# Substitutions in a nanobody against an Mth938-like protein

The target is the Mth938-like domain-containing protein.

Target sequence: MAVPKIDSYHFGMIVIDGRPYLRDVIIYPDRVEGKWWREEGHSVAPADVWEVLQSPPEVLVIGQGSAGRMEVPDETRQRLRQAGIEVIAEPTARACETYHRLCEKRRVVAALHLTC

Starting nanobody, numbered sequentially along the chain: QVQLQESGGGLVQPGGSLRLSCAASGRTSGPIIMGWFRQAPGKGREFVASIHVNFDVTDYTDSVKGRFTISRDNAKNTMYLQMNNLKPEDTATYYCARFGSSGSSYGEESYSHWGQGTQVTVSS

All structures and binding outcomes here are computed predictions, not measurements.

## 1. Ser102 to Asp

In simulations of the complex, the Ser102 to Asp variant is predicted to bind less favorably than the starting design. Serine, in the binder's CDR3 loop, rests against target Cys116. The variant cannot be placed reliably on the target, so its contacts offer no explanation. Serine stays.

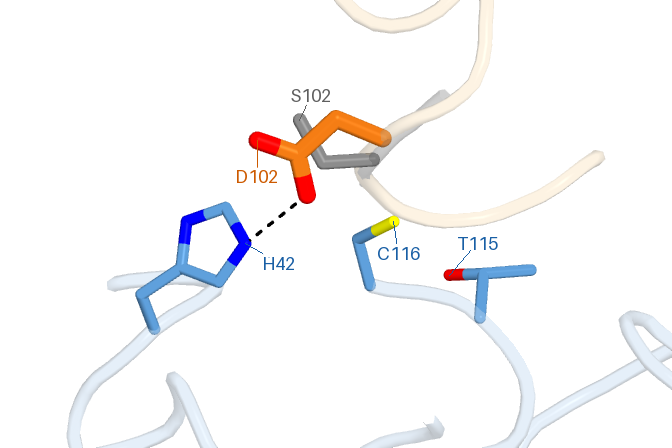
Ser102 to Asp, with the old side chain gray, the new one orange, and target His42, Thr115 and Cys116 blue. Each close-up shows one of several predicted models, with close polar atoms joined by dashes; the text goes by what most predictions agree on, which may be fewer bonds.

## 2. Ser101 to Gly

With Ser101 to Gly in CDR3, the binder is expected to bind more tightly. Both residues form a backbone-to-backbone hydrogen bond with target Cys116, although neighboring binder Ser102 loses its packing there. That bond needs no side chain, and glycine may let the loop form it with less strain. The substitution is carried forward.

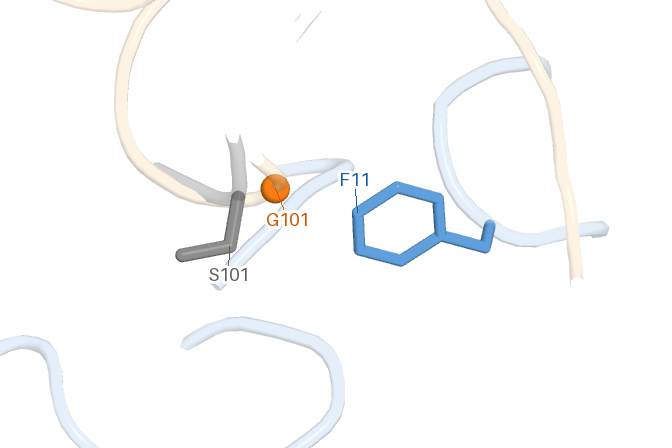
Ser101 to Gly, shown with target Phe11.

## 3. Tyr106 to Thr

The binder is modified through Tyr106 to Thr in CDR3, and its predicted affinity rises. Threonine lies against target Arg23, as tyrosine does, and the backbone of binder framework residue Tyr60 gains a hydrogen bond to that arginine. The smaller side chain may give the arginine room to settle. This becomes the best design so far.

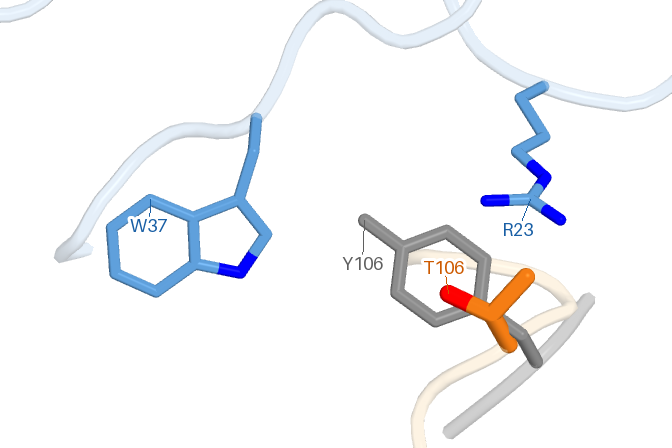
Tyr106 to Thr, with target Arg23 and Trp37.

## 4. Ser102 to Asp

Simulated in this new background, the Ser102 to Asp variant is predicted to bind less favorably than the best design so far. Serine only grazes target His42, Thr115 and Cys116. Aspartate hydrogen-bonds to His42, packs against Cys116 and forms a salt bridge with target Arg69. These gains may not repay the cost of stripping water from a charged group. Serine is kept.

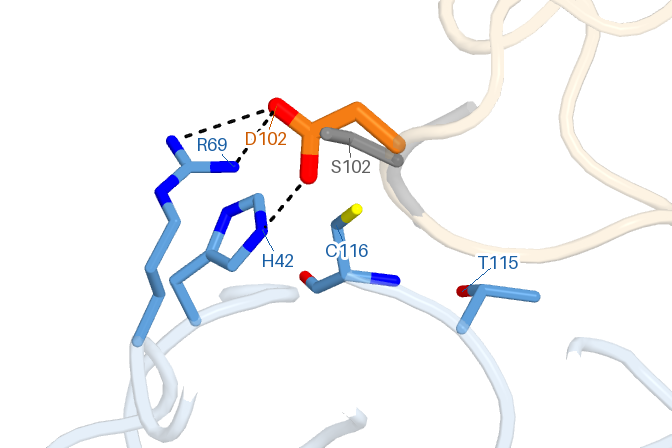
Ser102 to Asp, with target His42, Arg69, Thr115 and Cys116.

## 5. Gly103 to Leu

With Gly103 to Leu in CDR3, the binder is expected to bind less tightly. Leucine keeps the backbone hydrogen bond to target Thr115 and adds packing against target Gly41 and His42. However, binder His52 loses touch with target Met13, and binder Lys65 approaches the likewise positive target Lys35. The added bulk may shift the whole binder, and glycine stays.

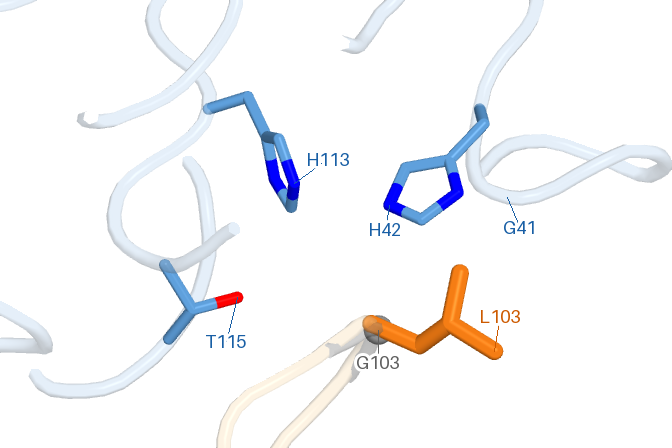
Gly103 to Leu, with target Gly41, His42, His113 and Thr115.

## 6. Phe55 to Asn

Phe55 to Asn alters the binder's CDR2, and predicted affinity falls sharply. The phenylalanine ring lies against target His10 and Met13, while the variant has no dependable modelled pose. A small polar amide probably cannot replace that broad nonpolar surface. Phenylalanine is retained.

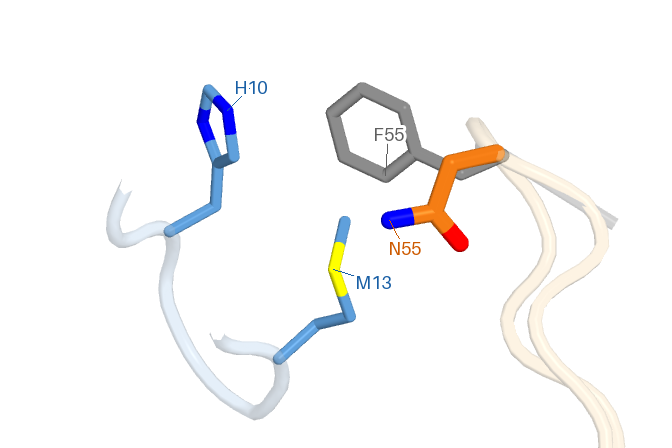
Phe55 to Asn, laid onto the earlier design's pose, with target His10 and Met13.

## 7. Ile33 to Leu and Ile51 to Thr

In simulations, the variant with Ile33 to Leu in CDR1 and Ile51 to Thr in CDR2 shows less favorable computed binding than the best design so far. Position 33 trades a glancing contact with target Gly12 for packing against target Leu22, while position 51 loses its faint touch on Leu22. Binder Gly103 gains a backbone hydrogen bond with target Cys116. These contacts do not explain the loss, and neither substitution can be blamed alone. Both are dropped.

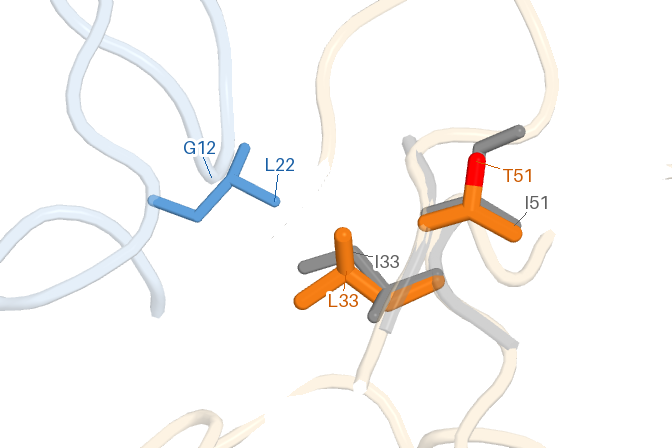
Ile33 to Leu and Ile51 to Thr, with target Gly12 and Leu22.

## 8. Gly101 to Asn and Gly103 to Ala

With Gly101 to Asn and Gly103 to Ala, the binder is expected to bind much less tightly. The two glycine backbones hydrogen-bond to target Cys116 and Thr115, respectively, whereas the variant's placement is uncertain. Side chains may crowd or restrict this stretch of CDR3, though their separate effects are unknown. Both glycines stay.

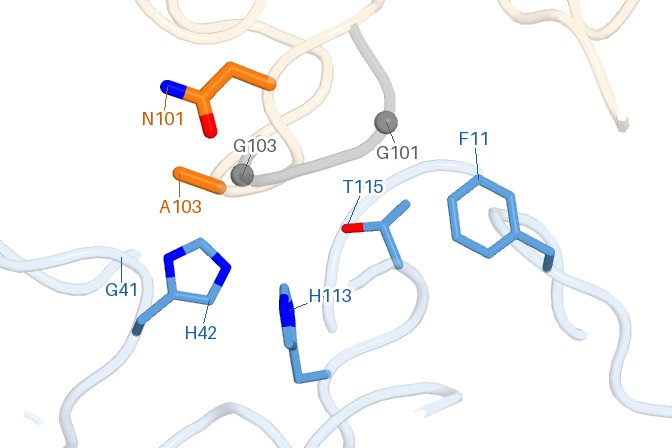
Gly101 to Asn and Gly103 to Ala, with target Phe11, Gly41, His42, His113 and Thr115.

## 9. Asp59 to Asn

The binder is changed through Asp59 to Asn in CDR2, and its computed affinity drops steeply. Aspartate packs against target Leu22 and Arg23 and forms a salt bridge with the latter. No reliable pose emerges for the variant. Asparagine is similar in size but neutral, which suggests that the charge matters. Aspartate is kept.

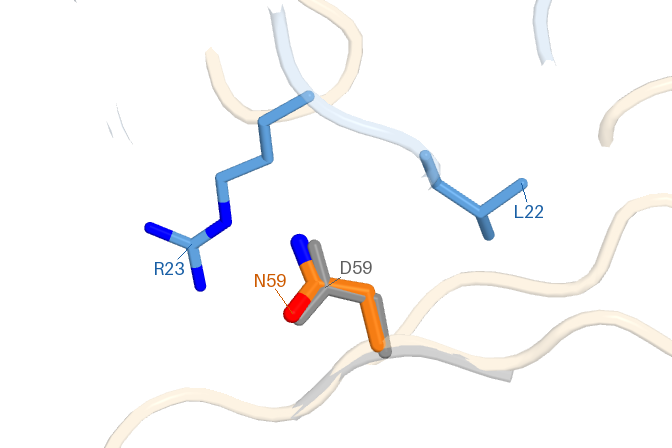
Asp59 to Asn, laid onto the earlier design's pose, with target Leu22 and Arg23.

## 10. Ser102 to Gly

In the simulated complex, the Ser102 to Gly variant is predicted to bind less favorably than the best design so far. Glycine still brushes target Thr115 and Cys116 but no longer reaches His42, and binder Lys65 comes close to target Lys35. Charge repulsion may contribute, as may the looseness of three consecutive glycines. The substitution is set aside.

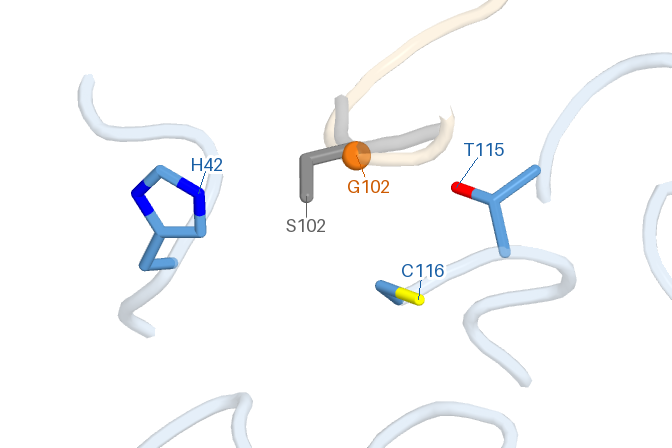
Ser102 to Gly, with target His42, Thr115 and Cys116.

## 11. Ile32 to Pro and Ser105 to Pro

With Ile32 to Pro in CDR1 and Ser105 to Pro in CDR3, the binder is expected to bind more tightly. Position 32 keeps its packing against target Phe11, now joined by binder Pro31. Position 105 gives up a hydrogen bond to the backbone of target Leu22 for a light touch, and binder Lys65 nears target Lys35. Proline restricts the backbone, so better preorganized loops may outweigh these costs, though neither substitution can be credited alone. Both are carried forward.

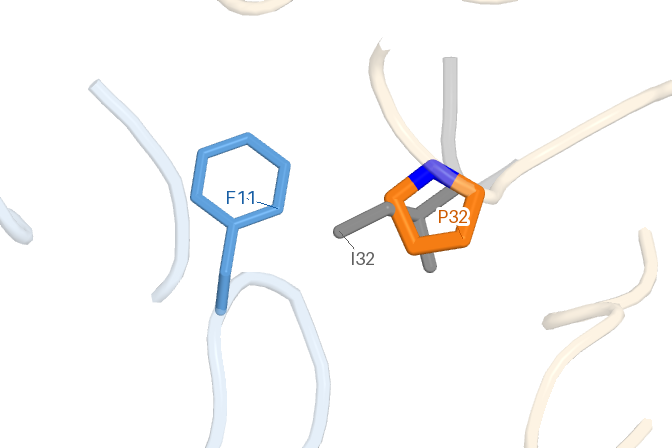
Ile32 to Pro, with target Phe11.

## 12. Asp59 to Gly

Asp59 to Gly removes a binder side chain, and predicted affinity falls greatly. Glycine has nothing to replace aspartate's packing against target Leu22 and Arg23 or its salt bridge, a likely reason that the variant finds no convincing pose. Aspartate remains.

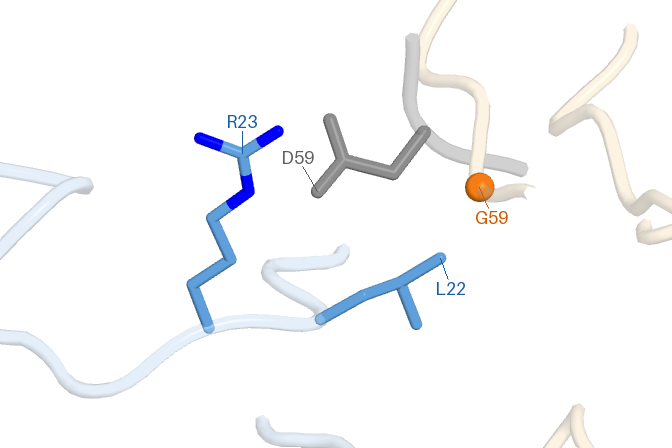
Asp59 to Gly, with target Leu22 and Arg23.

## 13. Phe55 to Tyr and Ser102 to Asp

In simulations, the variant combining Phe55 to Tyr and Ser102 to Asp is predicted to bind far less favorably than the best design so far. Tyrosine preserves the ring's contacts with target His10 and Met13. Position 102, where serine by now rests on target Cys116 again, switches to packing against target His42 and a salt bridge with Arg69. Binder Val57 gains contact with target Met13, but binder Pro32 loses target Phe11. That loss may matter, although it cannot be assigned to either substitution. Neither is kept.

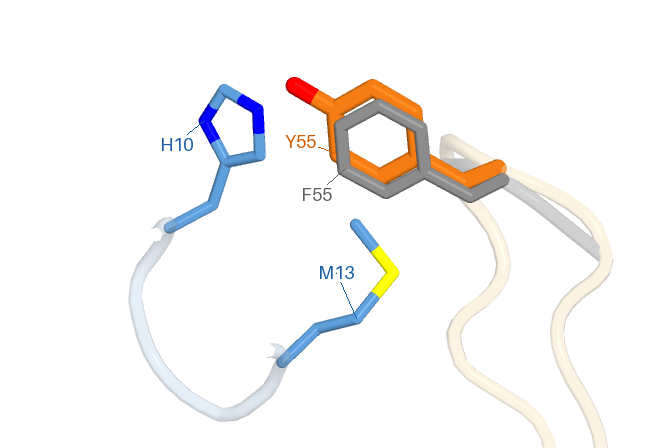
Phe55 to Tyr, with target His10 and Met13.

## 14. Ser102 to Asp and Ser104 to Tyr

With Ser102 to Asp and Ser104 to Tyr in CDR3, the binder is expected to bind about as tightly as the best design so far. Aspartate again exchanges target Cys116 for His42 and Arg69. Binder Ser104 has no consistent partner, whereas tyrosine lies against target Trp37, Arg38 and Gly41 and hydrogen-bonds to the Arg38 backbone. Tyrosine may offset a cost of aspartate, but it is not tested alone. Neither substitution is carried forward.

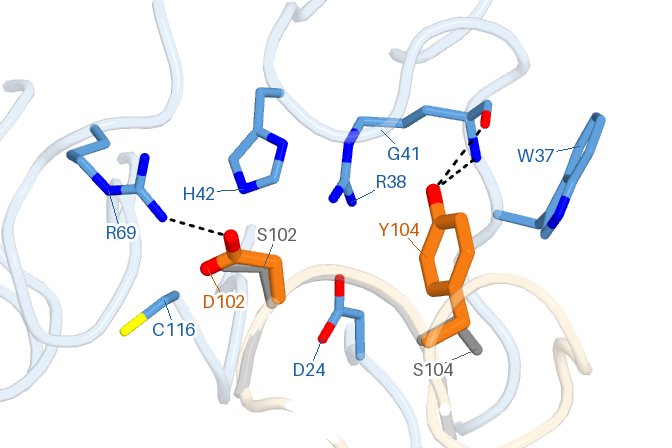
Ser102 to Asp and Ser104 to Tyr, with target Trp37, Arg38, Gly41, His42, Arg69 and Cys116.

## 15. Gly101 to Met

The binder is modified through Gly101 to Met, and its modelled affinity falls. The backbone hydrogen bond with target Cys116 survives, but binder Pro32 loses its packing against target Phe11, and binder His52 against target Leu22. Since glycine also outperforms serine here, a side chain may hinder close seating. Glycine stays.

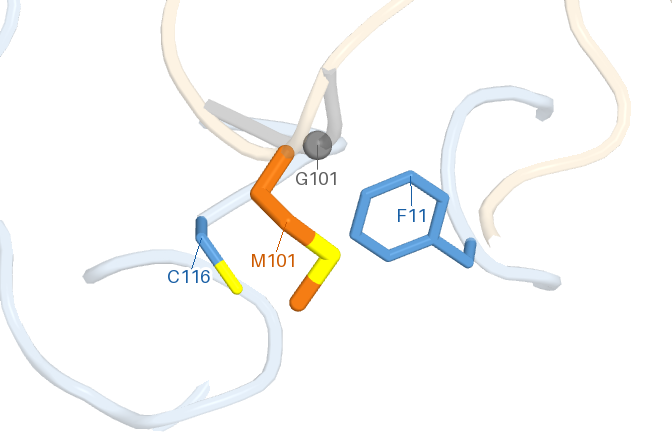
Gly101 to Met, with target Phe11 and Cys116.

## 16. Asp59 to Glu

In simulations, the Asp59 to Glu variant shows far less favorable computed binding than the best design so far. Glutamate retains the negative charge, yet the variant cannot be positioned with confidence. Alongside the asparagine and glycine results, this suggests that the fit against target Leu22 and Arg23 depends on both charge and length. Aspartate is retained.

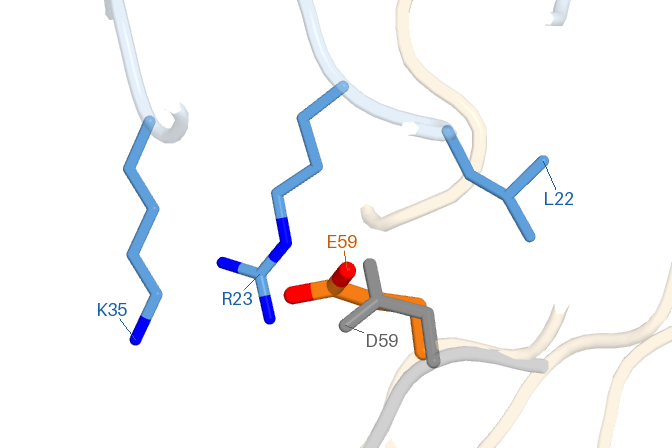
Asp59 to Glu, laid onto the earlier design's pose, with target Leu22, Arg23 and Lys35.

## 17. His52 to Tyr

With His52 to Tyr in CDR2, the binder is expected to bind much less tightly. Tyrosine keeps histidine's hydrogen bond to the target Phe11 backbone and its packing against Met13 and Leu22, and adds target Gly12. However, binder Pro32 and Phe99 both lose their packing against Phe11, perhaps because the larger ring wedges the surfaces apart. Histidine stays.

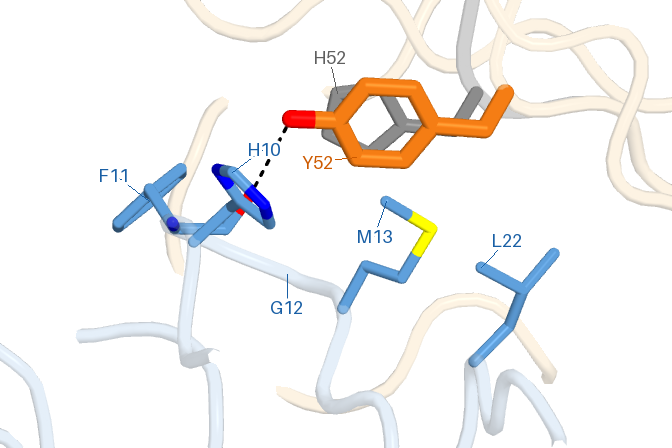
His52 to Tyr, with target His10, Phe11, Gly12, Met13 and Leu22.

## 18. Ser102 to Asp and Gly103 to Leu

Ser102 to Asp and Gly103 to Leu modify the binder together, and predicted affinity falls sharply. Aspartate replaces packing against target Cys116 with a hydrogen bond to target His42 and a salt bridge with Arg69. Leucine keeps the backbone bond to target Thr115 and adds contact with Gly41 and His42. Each substitution alone lowers predicted affinity in earlier designs, so their costs may accumulate despite the new contacts. Both are discarded.

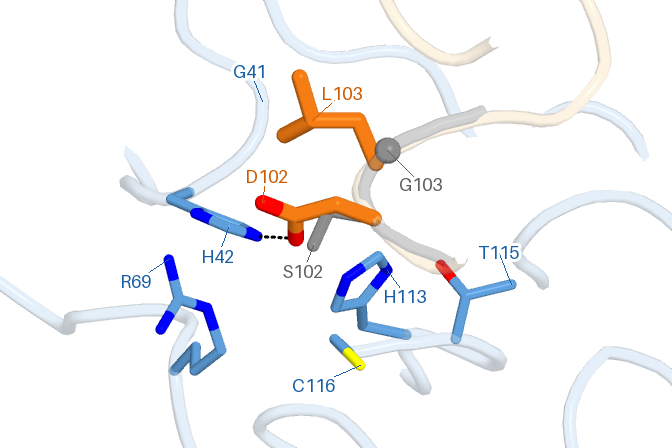
Ser102 to Asp and Gly103 to Leu, with target Gly41, His42, Arg69, Thr115 and Cys116.

## 19. His52 to Leu

In simulations, the His52 to Leu variant is predicted to bind far less favorably than the best design so far. Its pose is unresolved, but leucine's side chain cannot hydrogen-bond to the target Phe11 backbone. Since tyrosine makes that bond and also fares poorly, histidine probably contributes both polarity and a compact fit against target Met13 and Leu22. Histidine is kept.

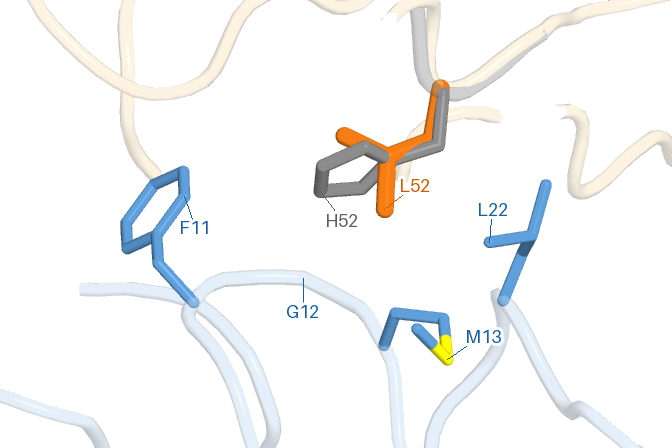
His52 to Leu, laid onto the earlier design's pose, with target Phe11, Gly12, Met13 and Leu22.

## The resulting nanobody

The best design overall is design 11, which carries Ile32 to Pro, Ser101 to Gly, Ser105 to Pro and Tyr106 to Thr. It is predicted to bind far more favorably than the starting nanobody, with a confidently modelled interface.

Final sequence: QVQLQESGGGLVQPGGSLRLSCAASGRTSGPPIMGWFRQAPGKGREFVASIHVNFDVTDYTDSVKGRFTISRDNAKNTMYLQMNNLKPEDTATYYCARFGGSGSPTGEESYSHWGQGTQVTVSS

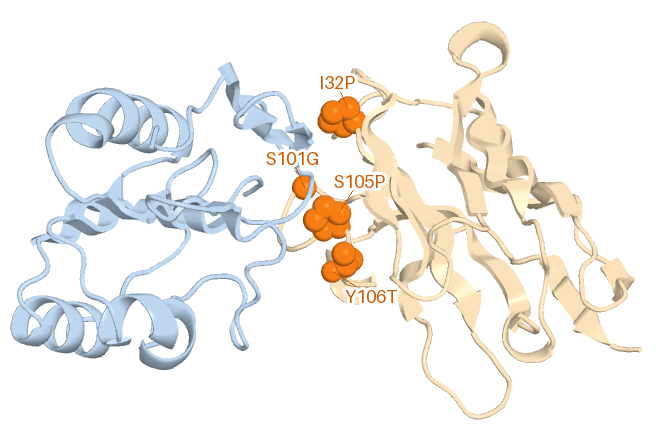
The whole final complex, with the target pale blue, the binder pale orange and the side chains that differ from the start as orange spheres.

## What this target wants from a binder

The predictions favor a precisely fitted CDR2. Binder His52 supplies a compact polar ring that bonds to the target Phe11 backbone, Phe55 lays a nonpolar ring against target His10 and Met13, and Asp59 offers a short acidic side chain to target Arg23. Every design that changes one of these three fares far worse. Binder Val57, never varied, covers target Pro20 and Leu22.

Around that core, the predictions favor nonpolar packing against target Phe11 from binder Pro31, Pro32 and Phe99. In CDR3 they prefer small residues: glycines at 101 and 103, whose backbones bond to target Cys116 and Thr115, serine between them, and threonine at 106 beside target Arg23. The prolines at binder positions 32 and 105 are supported only as a pair.

The predictions argue against aspartate at binder position 102, added bulk at 101 or 103, and substitutions that loosen the packing around target Phe11. New contacts toward target His42 and Arg69 bring no predicted gain in any design that makes them, so preserving the existing fit takes priority over reaching for more.